The surface this binder covers is a mostly helical patch on a phosphoribosyltransferase domain-containing protein from the Parcubacteria group. Aromatic and aliphatic side chains share it with several charged ones. The binder is a 68-residue minibinder with three helices. All structures and binding outcomes here are computed, not measured.

Target sequence: MNEIVHTPNGTVEIYSWKEFQSDMYEKMLPALESIHAIQPFTSVWGPPRGGLFAAGIISYWFDIALYIHPKTNEESMLVVDDIADTGKTLSRFLPLEKRRYTIATLFYHRQSSVVPTIWLREKTTDWIKFPWERKMTPD

Starting binder: MSPEERERKRRNFDAFARAAERFGLGEISPEEMARIFLELFPPVGGPFVSEAEALEFFRRIRAEVAAE

Predicted complex (target, then binder):
Amino acid sequence: MNEIVHTPNGTVEIYSWKEFQSDMYEKMLPALESIHAIQPFTSVWGPPRGGLFAAGIISYWFDIALYIHPKTNEESMLVVDDIADTGKTLSRFLPLEKRRYTIATLFYHRQSSVVPTIWLREKTTDWIKFPWERKMTPD
Amino acid sequence: MSPEERERKRRNFDAFARAAERFGLGEISPEEMARIFLELFPPVGGPFVSEAEALEFFRRIRAEVAAE
Repeated sequence: MNEIVHTPNGTVEIYSWKEFQSDMYEKMLPALESIHAIQPFTSVWGPPRGGLFAAGIISYWFDIALYIHPKTNEESMLVVDDIADTGKTLSRFLPLEKRRYTIATLFYHRQSSVVPTIWLREKTTDWIKFPWERKMTPD
Repeated sequence: MSPEERERKRRNFDAFARAAERFGLGEISPEEMARIFLELFPPVGGPFVSEAEALEFFRRIRAEVAAE
């Protein structure tokens, strides 16, 4: 259960390490197991910061290669990120107009130009403070 | 994956998550976090990440948090 905090700049949803651990074990990994059984991932990458944490866990769970830099020619590379908010982050790293990847995120904002294959939670209007972030909200 | 393997991976996942929290709070250095990762997930039978790669991974995260 996520904590909600009211700030002068608006409402913030706190996404804790505990929620991250629970979401990964109870939801993300099982969902990925179903996909992996049909079309195996050979590797995983995620943009810093939350993407790299999730990628490390996935790499361990499936015994697949963990990339620190994406190998964009490998469409069997699983892409994982904390949120698909605008889609700009993934578009900067990946040739999404030319290649199709399986993309998994913790959160999905429906306004995003990038639609993940899997998302666990829908972002509302609240800012989300991830546990790897120092600031409560962006300025 | 066998039930025993799944339970072992779950326990190691839980230990990693606890260490990651301390790392995010600045209580654990990138060097210590890398050692913890490799103790929990040894290269044989686990991710192929070397000690140098693990260190670079956690140094990169710390540097990006500091730039925030």

Each step mutates the baseline, meaning the best design so far, and is compared with it.

## Step 1: positions 9, 20 and 64

With K9→M, A20→I and E64→D, does the binder still hold the target as well as before?

No, it is predicted to hold less well, so the starting design remains the baseline. Binder K9 forms a salt bridge with target D63 and hydrogen-bonds to the backbone of target Y60 and W61, which a methionine side chain cannot do. Binder A20 rests on target W17 and F53, and binder E64 on target P48 and R49. The variant cannot be placed reliably, so its contacts are unknown.

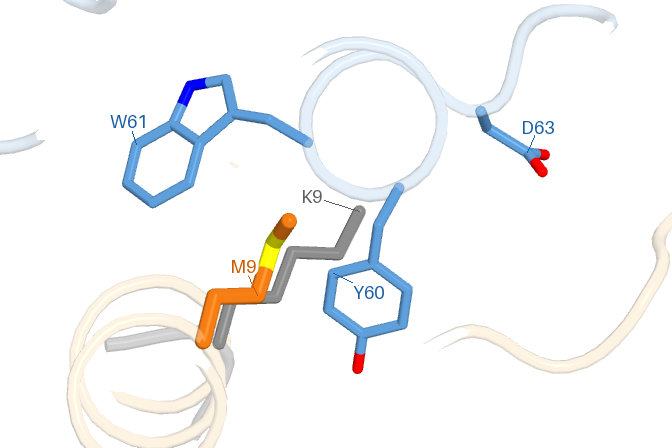
K9→M beside target Y60, W61 and D63, with the old side chain gray, the new one orange and target residues blue. Throughout, dashed lines are the polar contacts of just the one model drawn; the discussion ignores those that don't recur across predictions.

## Step 2: positions 5, 20 and 44

Do E5→R, A20→Q and V44→S reduce the binder's affinity?

No, they raise its predicted affinity, and all three enter the baseline. In helix 1, binder R5 forms a new salt bridge with target D63. Binder Q20 gives up alanine's contact with target W17, but hydrogen-bonds to the backbone of target F53 and lies against F53 and I57. Binder loop position 44 makes no lasting contact either way. The new polar bonds plausibly help, though neither is tested alone.

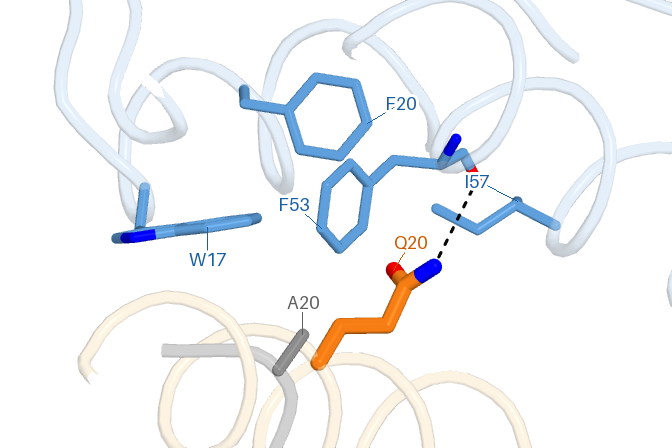
A20→Q with target W17, F20, F53 and I57.

## Step 3: positions 1, 47 and 68

What binding outcome is expected from M1→H, P47→L and E68→H?

Binding is likely impaired, and the baseline stays. In the binder's loops, M1 touches target W61, P47 touches target L66, and E68 pairs with target R49. Histidine lacks the negative charge for that pairing, but with no dependable model of the variant complex, the cause stays open.

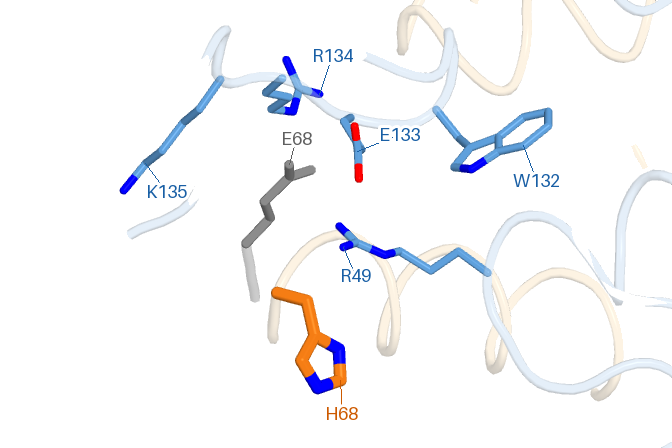
E68→H near target R49, E133 and R134.

## Step 4: positions 12, 21 and 60

After N12→R, E21→Y and R60→E, does binding go down?

Yes, predicted binding goes down, and the set is dropped. Binder R12 still lies against target Y60 but lacks asparagine's hydrogen bond to it. Binder Y21 touches target W17, as glutamate does, while binder E60 loses arginine's faint contact with target P48 and H69. The missing hydrogen bond is one possible cause.

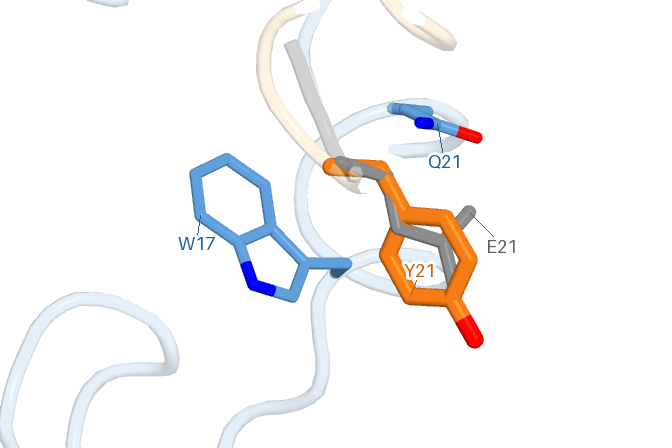
E21→Y with target W17 and Q21.

## Step 5: positions 6, 20 and 23

Are R6→H, Q20→M and F23→W likely to harm binding?

Yes, these helix 1 mutations are predicted to be harmful together, and none is kept. Binder H6 touches target W61 but loses the salt bridge to target E33. Binder M20 spreads across target W17, F20, F53 and I57 without glutamine's hydrogen bond, and binder W23 keeps the contact with target F53. The added nonpolar contact may not repay the lost polar bonds.

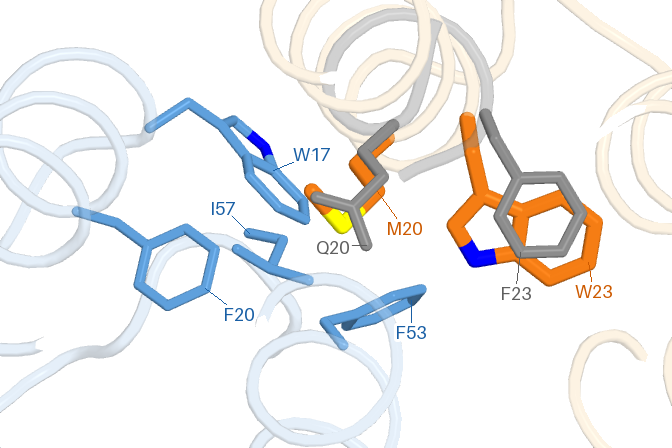
Q20→M and F23→W with target W17, F20, F53 and I57.

## Step 6: position 40

Say L40→F goes into the binder: gain, loss or no real change?

A large predicted gain, and this becomes the baseline. Leucine at this helix 2 position has no stable target contact, whereas phenylalanine settles against target Y60. The larger, flat ring probably bridges a gap to the tyrosine. Binder F41 also gains contact with target L66, and binder I61 and V65 with target R49, suggesting a better fit overall.

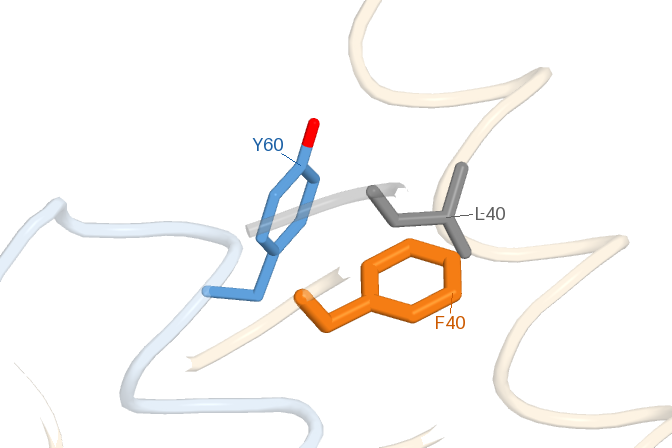
L40→F beside target Y60.

## Step 7: positions 61, 64 and 65

Does a variant with I61→V, E64→V and V65→L hold on as well as the baseline?

No, its modelled hold is weaker, so it is set aside. Along helix 3, binder position 61 shifts from target R49 to L52, binder V64 picks up target R49, and binder L65 keeps R49 while reaching target W132. Binder F13 loses contact with target Q21. These shifts single out no cause.

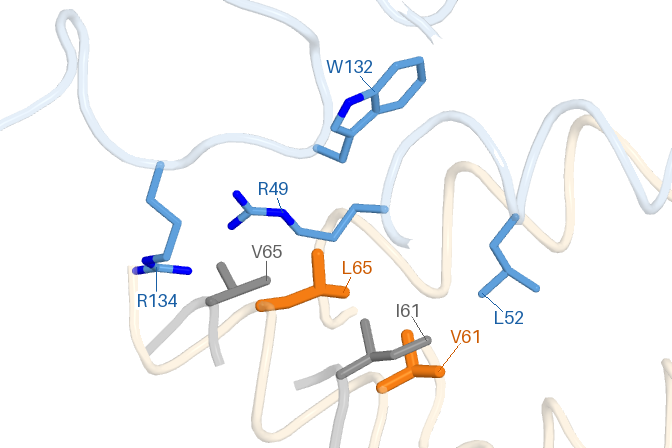
V65→L and I61→V with target R49, L52, W132 and R134.

## Step 8: position 64

Does E64→V alone reduce affinity?

Yes, it sharply reduces computed affinity, so glutamate stays. Binder E64 has no persistent contact in this baseline, and valine only grazes target R49, so the contacts do not explain the drop. The negative charge may be useful near that arginine, or branched valine may suit the helix poorly.

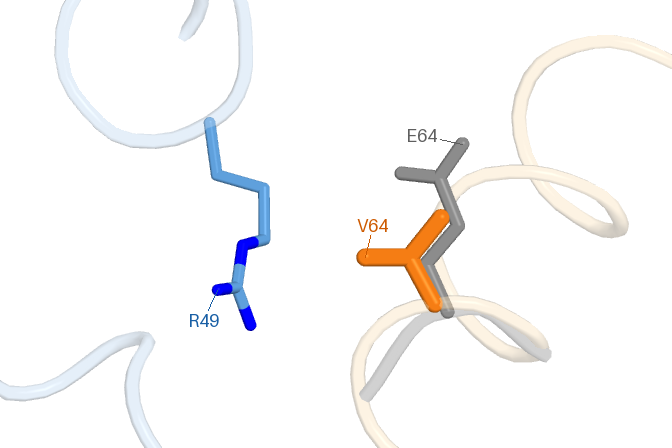
E64→V near target R49.

## Step 9: tryptophan at 66

How is A66→W expected to compare with the baseline?

Binding is predicted to be impaired, and alanine stays. Near the end of helix 3, the backbone of binder A66 hydrogen-bonds to target R134. Tryptophan leans on that arginine instead, and binder E68 also loses its bond to the R134 backbone. The bulky ring may push the binder's tail out of position.

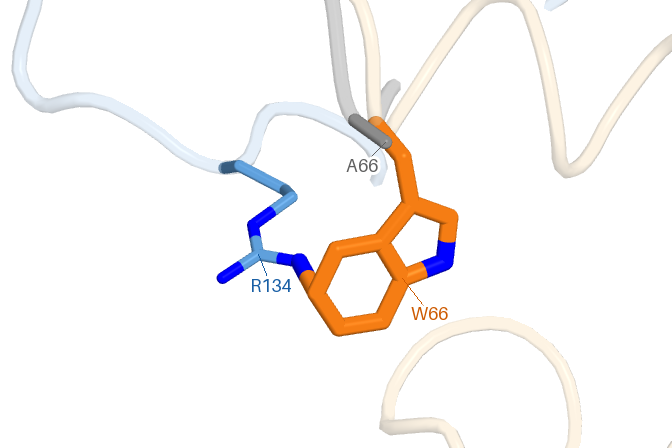
A66→W beside target R134.

## Step 10: glutamate at 66

Does binding fall after A66→E?

No, it stays about level in the prediction, and the baseline is unchanged. Binder E66 keeps the backbone hydrogen bond to target R134 and adds no salt bridge. Taken with the tryptophan result, this suggests that backbone placement matters more here than side-chain contact.

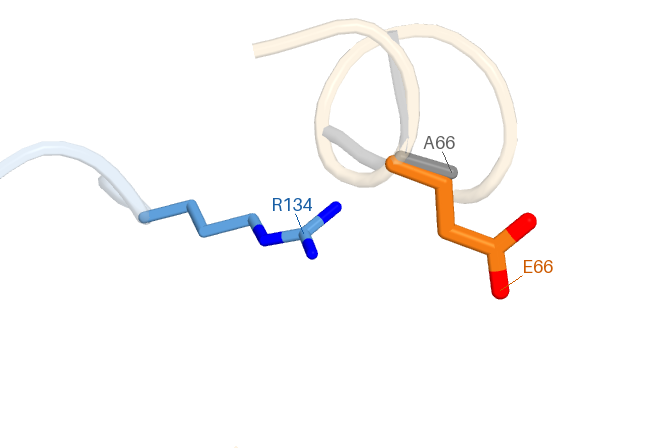
A66→E beside target R134.

## Step 11: positions 43, 65 and 66

Is combining P43→S, V65→L and A66→E likely to hurt?

Yes, it is expected to weaken binding and is not adopted. Binder loop position 43 stays off the target, binder E66 keeps its backbone bond, and binder L65 again adds target W132. Binder I61 moves from target R49 to P48 and L52. Since A66→E alone is about neutral, suspicion falls on the larger leucine or the loss of proline's stiffness.

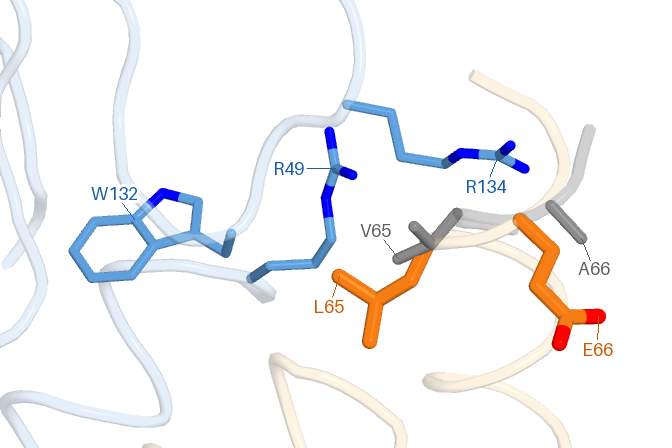
V65→L and A66→E with target R49, W132 and R134.

## Step 12: position 61

Suppose the only mutation is I61→V: does binding gain, lose or stay put?

It loses, by the computation, so isoleucine remains. Both side chains touch target R49, leaving no lost partner to blame. Valine is one carbon smaller and may cover the arginine's nonpolar stem less snugly.

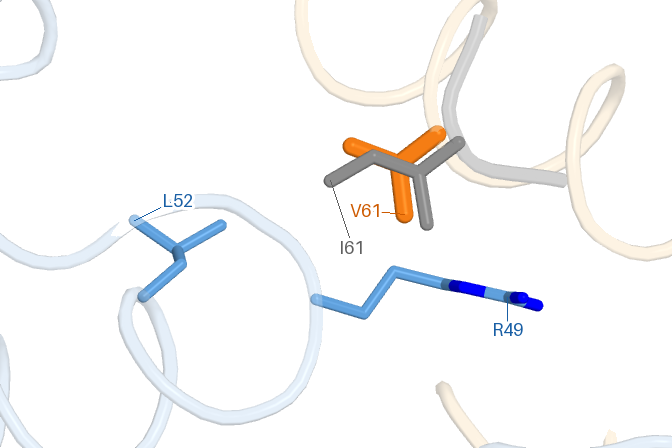
I61→V with target R49 and L52.

## Step 13: positions 5, 9 and 10

Does the binder keep its grip with R5→M, K9→A and R10→K?

No, its predicted grip is far weaker, and the baseline stands. Binder R5 and K9 both pair with target D63, while binder R10 hydrogen-bonds to target Y25. The mutations remove both positive charges facing the aspartate, along with lysine's reach to target Y60 and W61. That is a plausible cause, but no trustworthy bound arrangement emerges to confirm it.

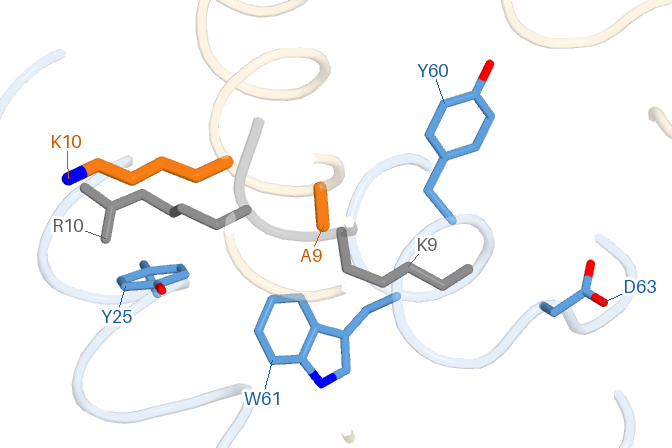
K9→A and R10→K with target Y25, Y60, W61 and D63.

## Step 14: position 52

Does A52→E lower affinity for the target?

No, it leaves predicted affinity about as it is, and it is not carried forward. Neither residue at this helix 3 position makes regular contact with the target, which probably explains why the added charge is tolerated.

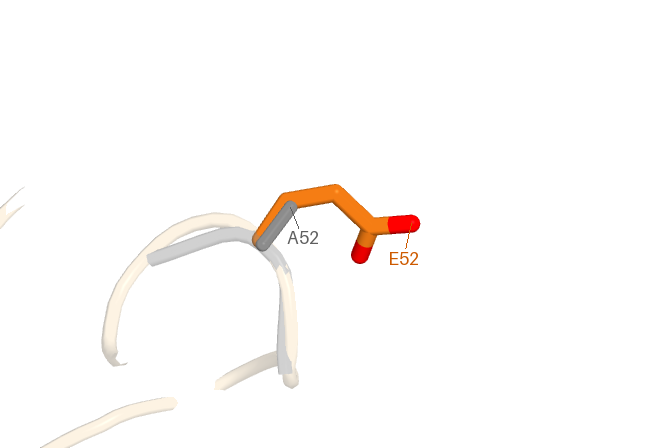
A52→E, with no target residue close enough to draw.

## Step 15: positions 1, 16 and 65

What is the expected effect of M1→I, F16→M and V65→L?

Binding is likely poorer, so the baseline is retained. Binder I1 loses methionine's contact with target W61. Binder M16 keeps target G56 and I57 and adds Y60, while binder L65 again reaches target W132. The salt bridge from binder R5 to target D63 disappears. Every set containing V65→L has fared worse, but always with other mutations that could be responsible.

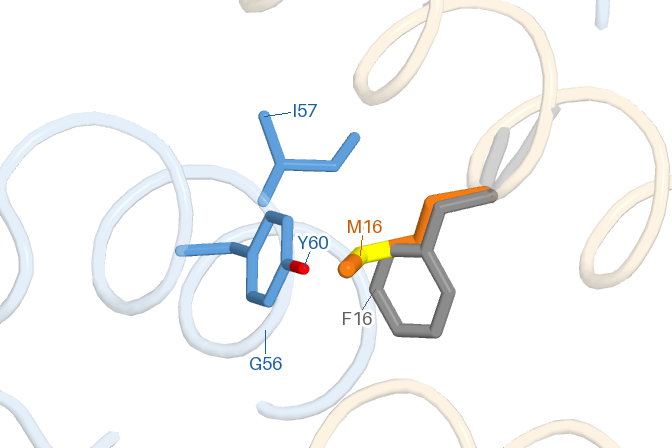
F16→M with target G56, I57 and Y60.

## Step 16: positions 21, 57 and 66

Once E21→L, F57→H and A66→L are in place, does binding drop?

Yes, modelled binding drops steeply, and all three are discarded. Binder L21 still touches target W17 but cannot hydrogen-bond to target Q21. Binder H57 keeps target L52 and loses I68. Binder L66 loses the backbone bond to target R134 and only brushes R49. Each site gives something up, so the damage may be cumulative.

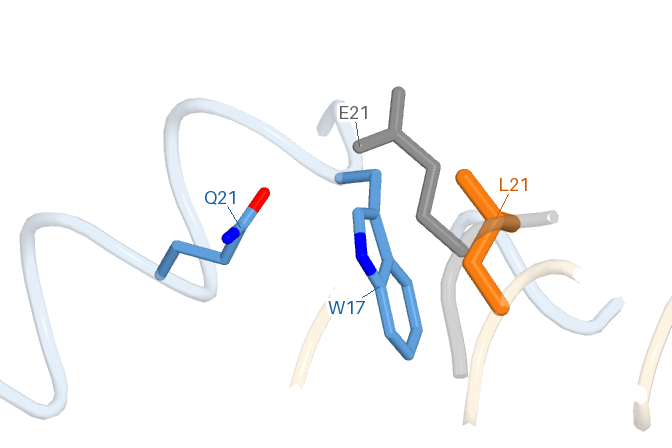
E21→L with target W17 and Q21.

## Step 17: position 48

Is F48→L likely to be harmful?

Yes, it is predicted to be very harmful, and phenylalanine stays. From its loop, binder F48 rests on target I68, a contact leucine fails to maintain. Over in helix 1, binder R10 and N12 lose their hydrogen bonds to target Y25 and Y60. The ring may therefore help seat the whole binder.

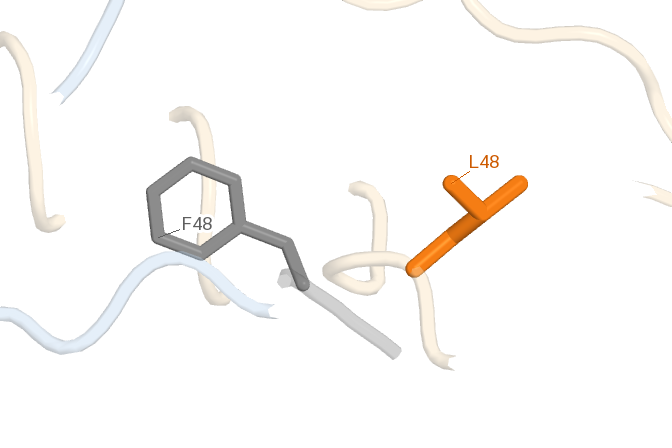
F48→L, with the old binder laid onto the new pose and no target residue close enough to draw.

## Step 18: position 6

If the binder carries R6→M, is that a gain, a loss or no real change?

No real change is predicted, so the baseline keeps arginine. Methionine preserves the contact with target W61 but gives up the salt bridge to target E33. The bridge from binder R5 to target D63 also goes, suggesting that neither pairing is essential in this design.

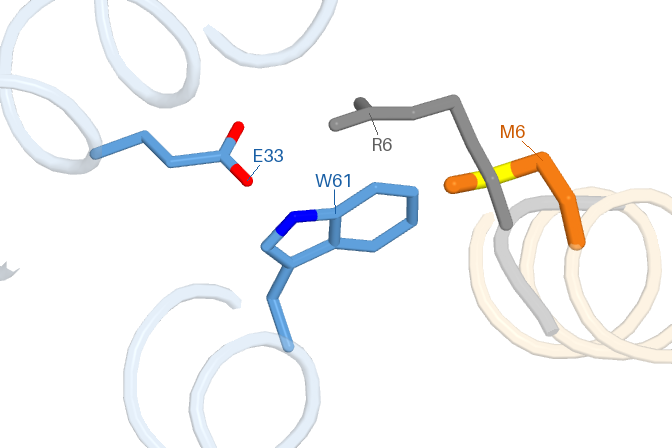
R6→M with target E33 and W61.

## The best design

Which design comes out ahead?

The baseline from step 6, carrying E5→R, A20→Q, L40→F and V44→S, is predicted to bind far better than the start, and its interface is modelled with confidence.

Final binder: MSPERRERKRRNFDAFARAQERFGLGEISPEEMARIFLEFFPPSGGPFVSEAEALEFFRRIRAEVAAE

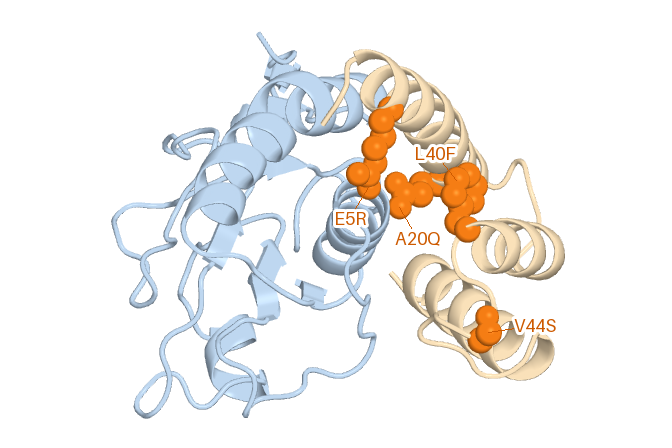
The whole final complex, with the target pale blue, the binder pale orange and side chains that differ from the start as orange spheres.

## What the target wants

What do the predictions favor in a binder?

Most clearly, they favor aromatic rings at binder positions 40 and 48, against target Y60 and I68, where phenylalanine far outperforms leucine. Single mutations also favor isoleucine over valine at binder position 61, against target R49, and glutamate over valine at 64. Binder position 66 accepts alanine or glutamate, both of which preserve the backbone bond to target R134.

Evidence from grouped mutations is less certain. It favors a positive binder K9 facing target D63, hydrogen-bonding side chains at binder N12, Q20 and E21, a nonpolar ring at binder F57, and an acidic binder E68 facing target R49. Binder positions 6 and 52 appear to have some freedom.

The predictions argue against shrinking the aromatic anchors, putting valine at binder position 61 or 64, crowding position 66 with tryptophan, or trading hydrogen bonds for extra nonpolar contact.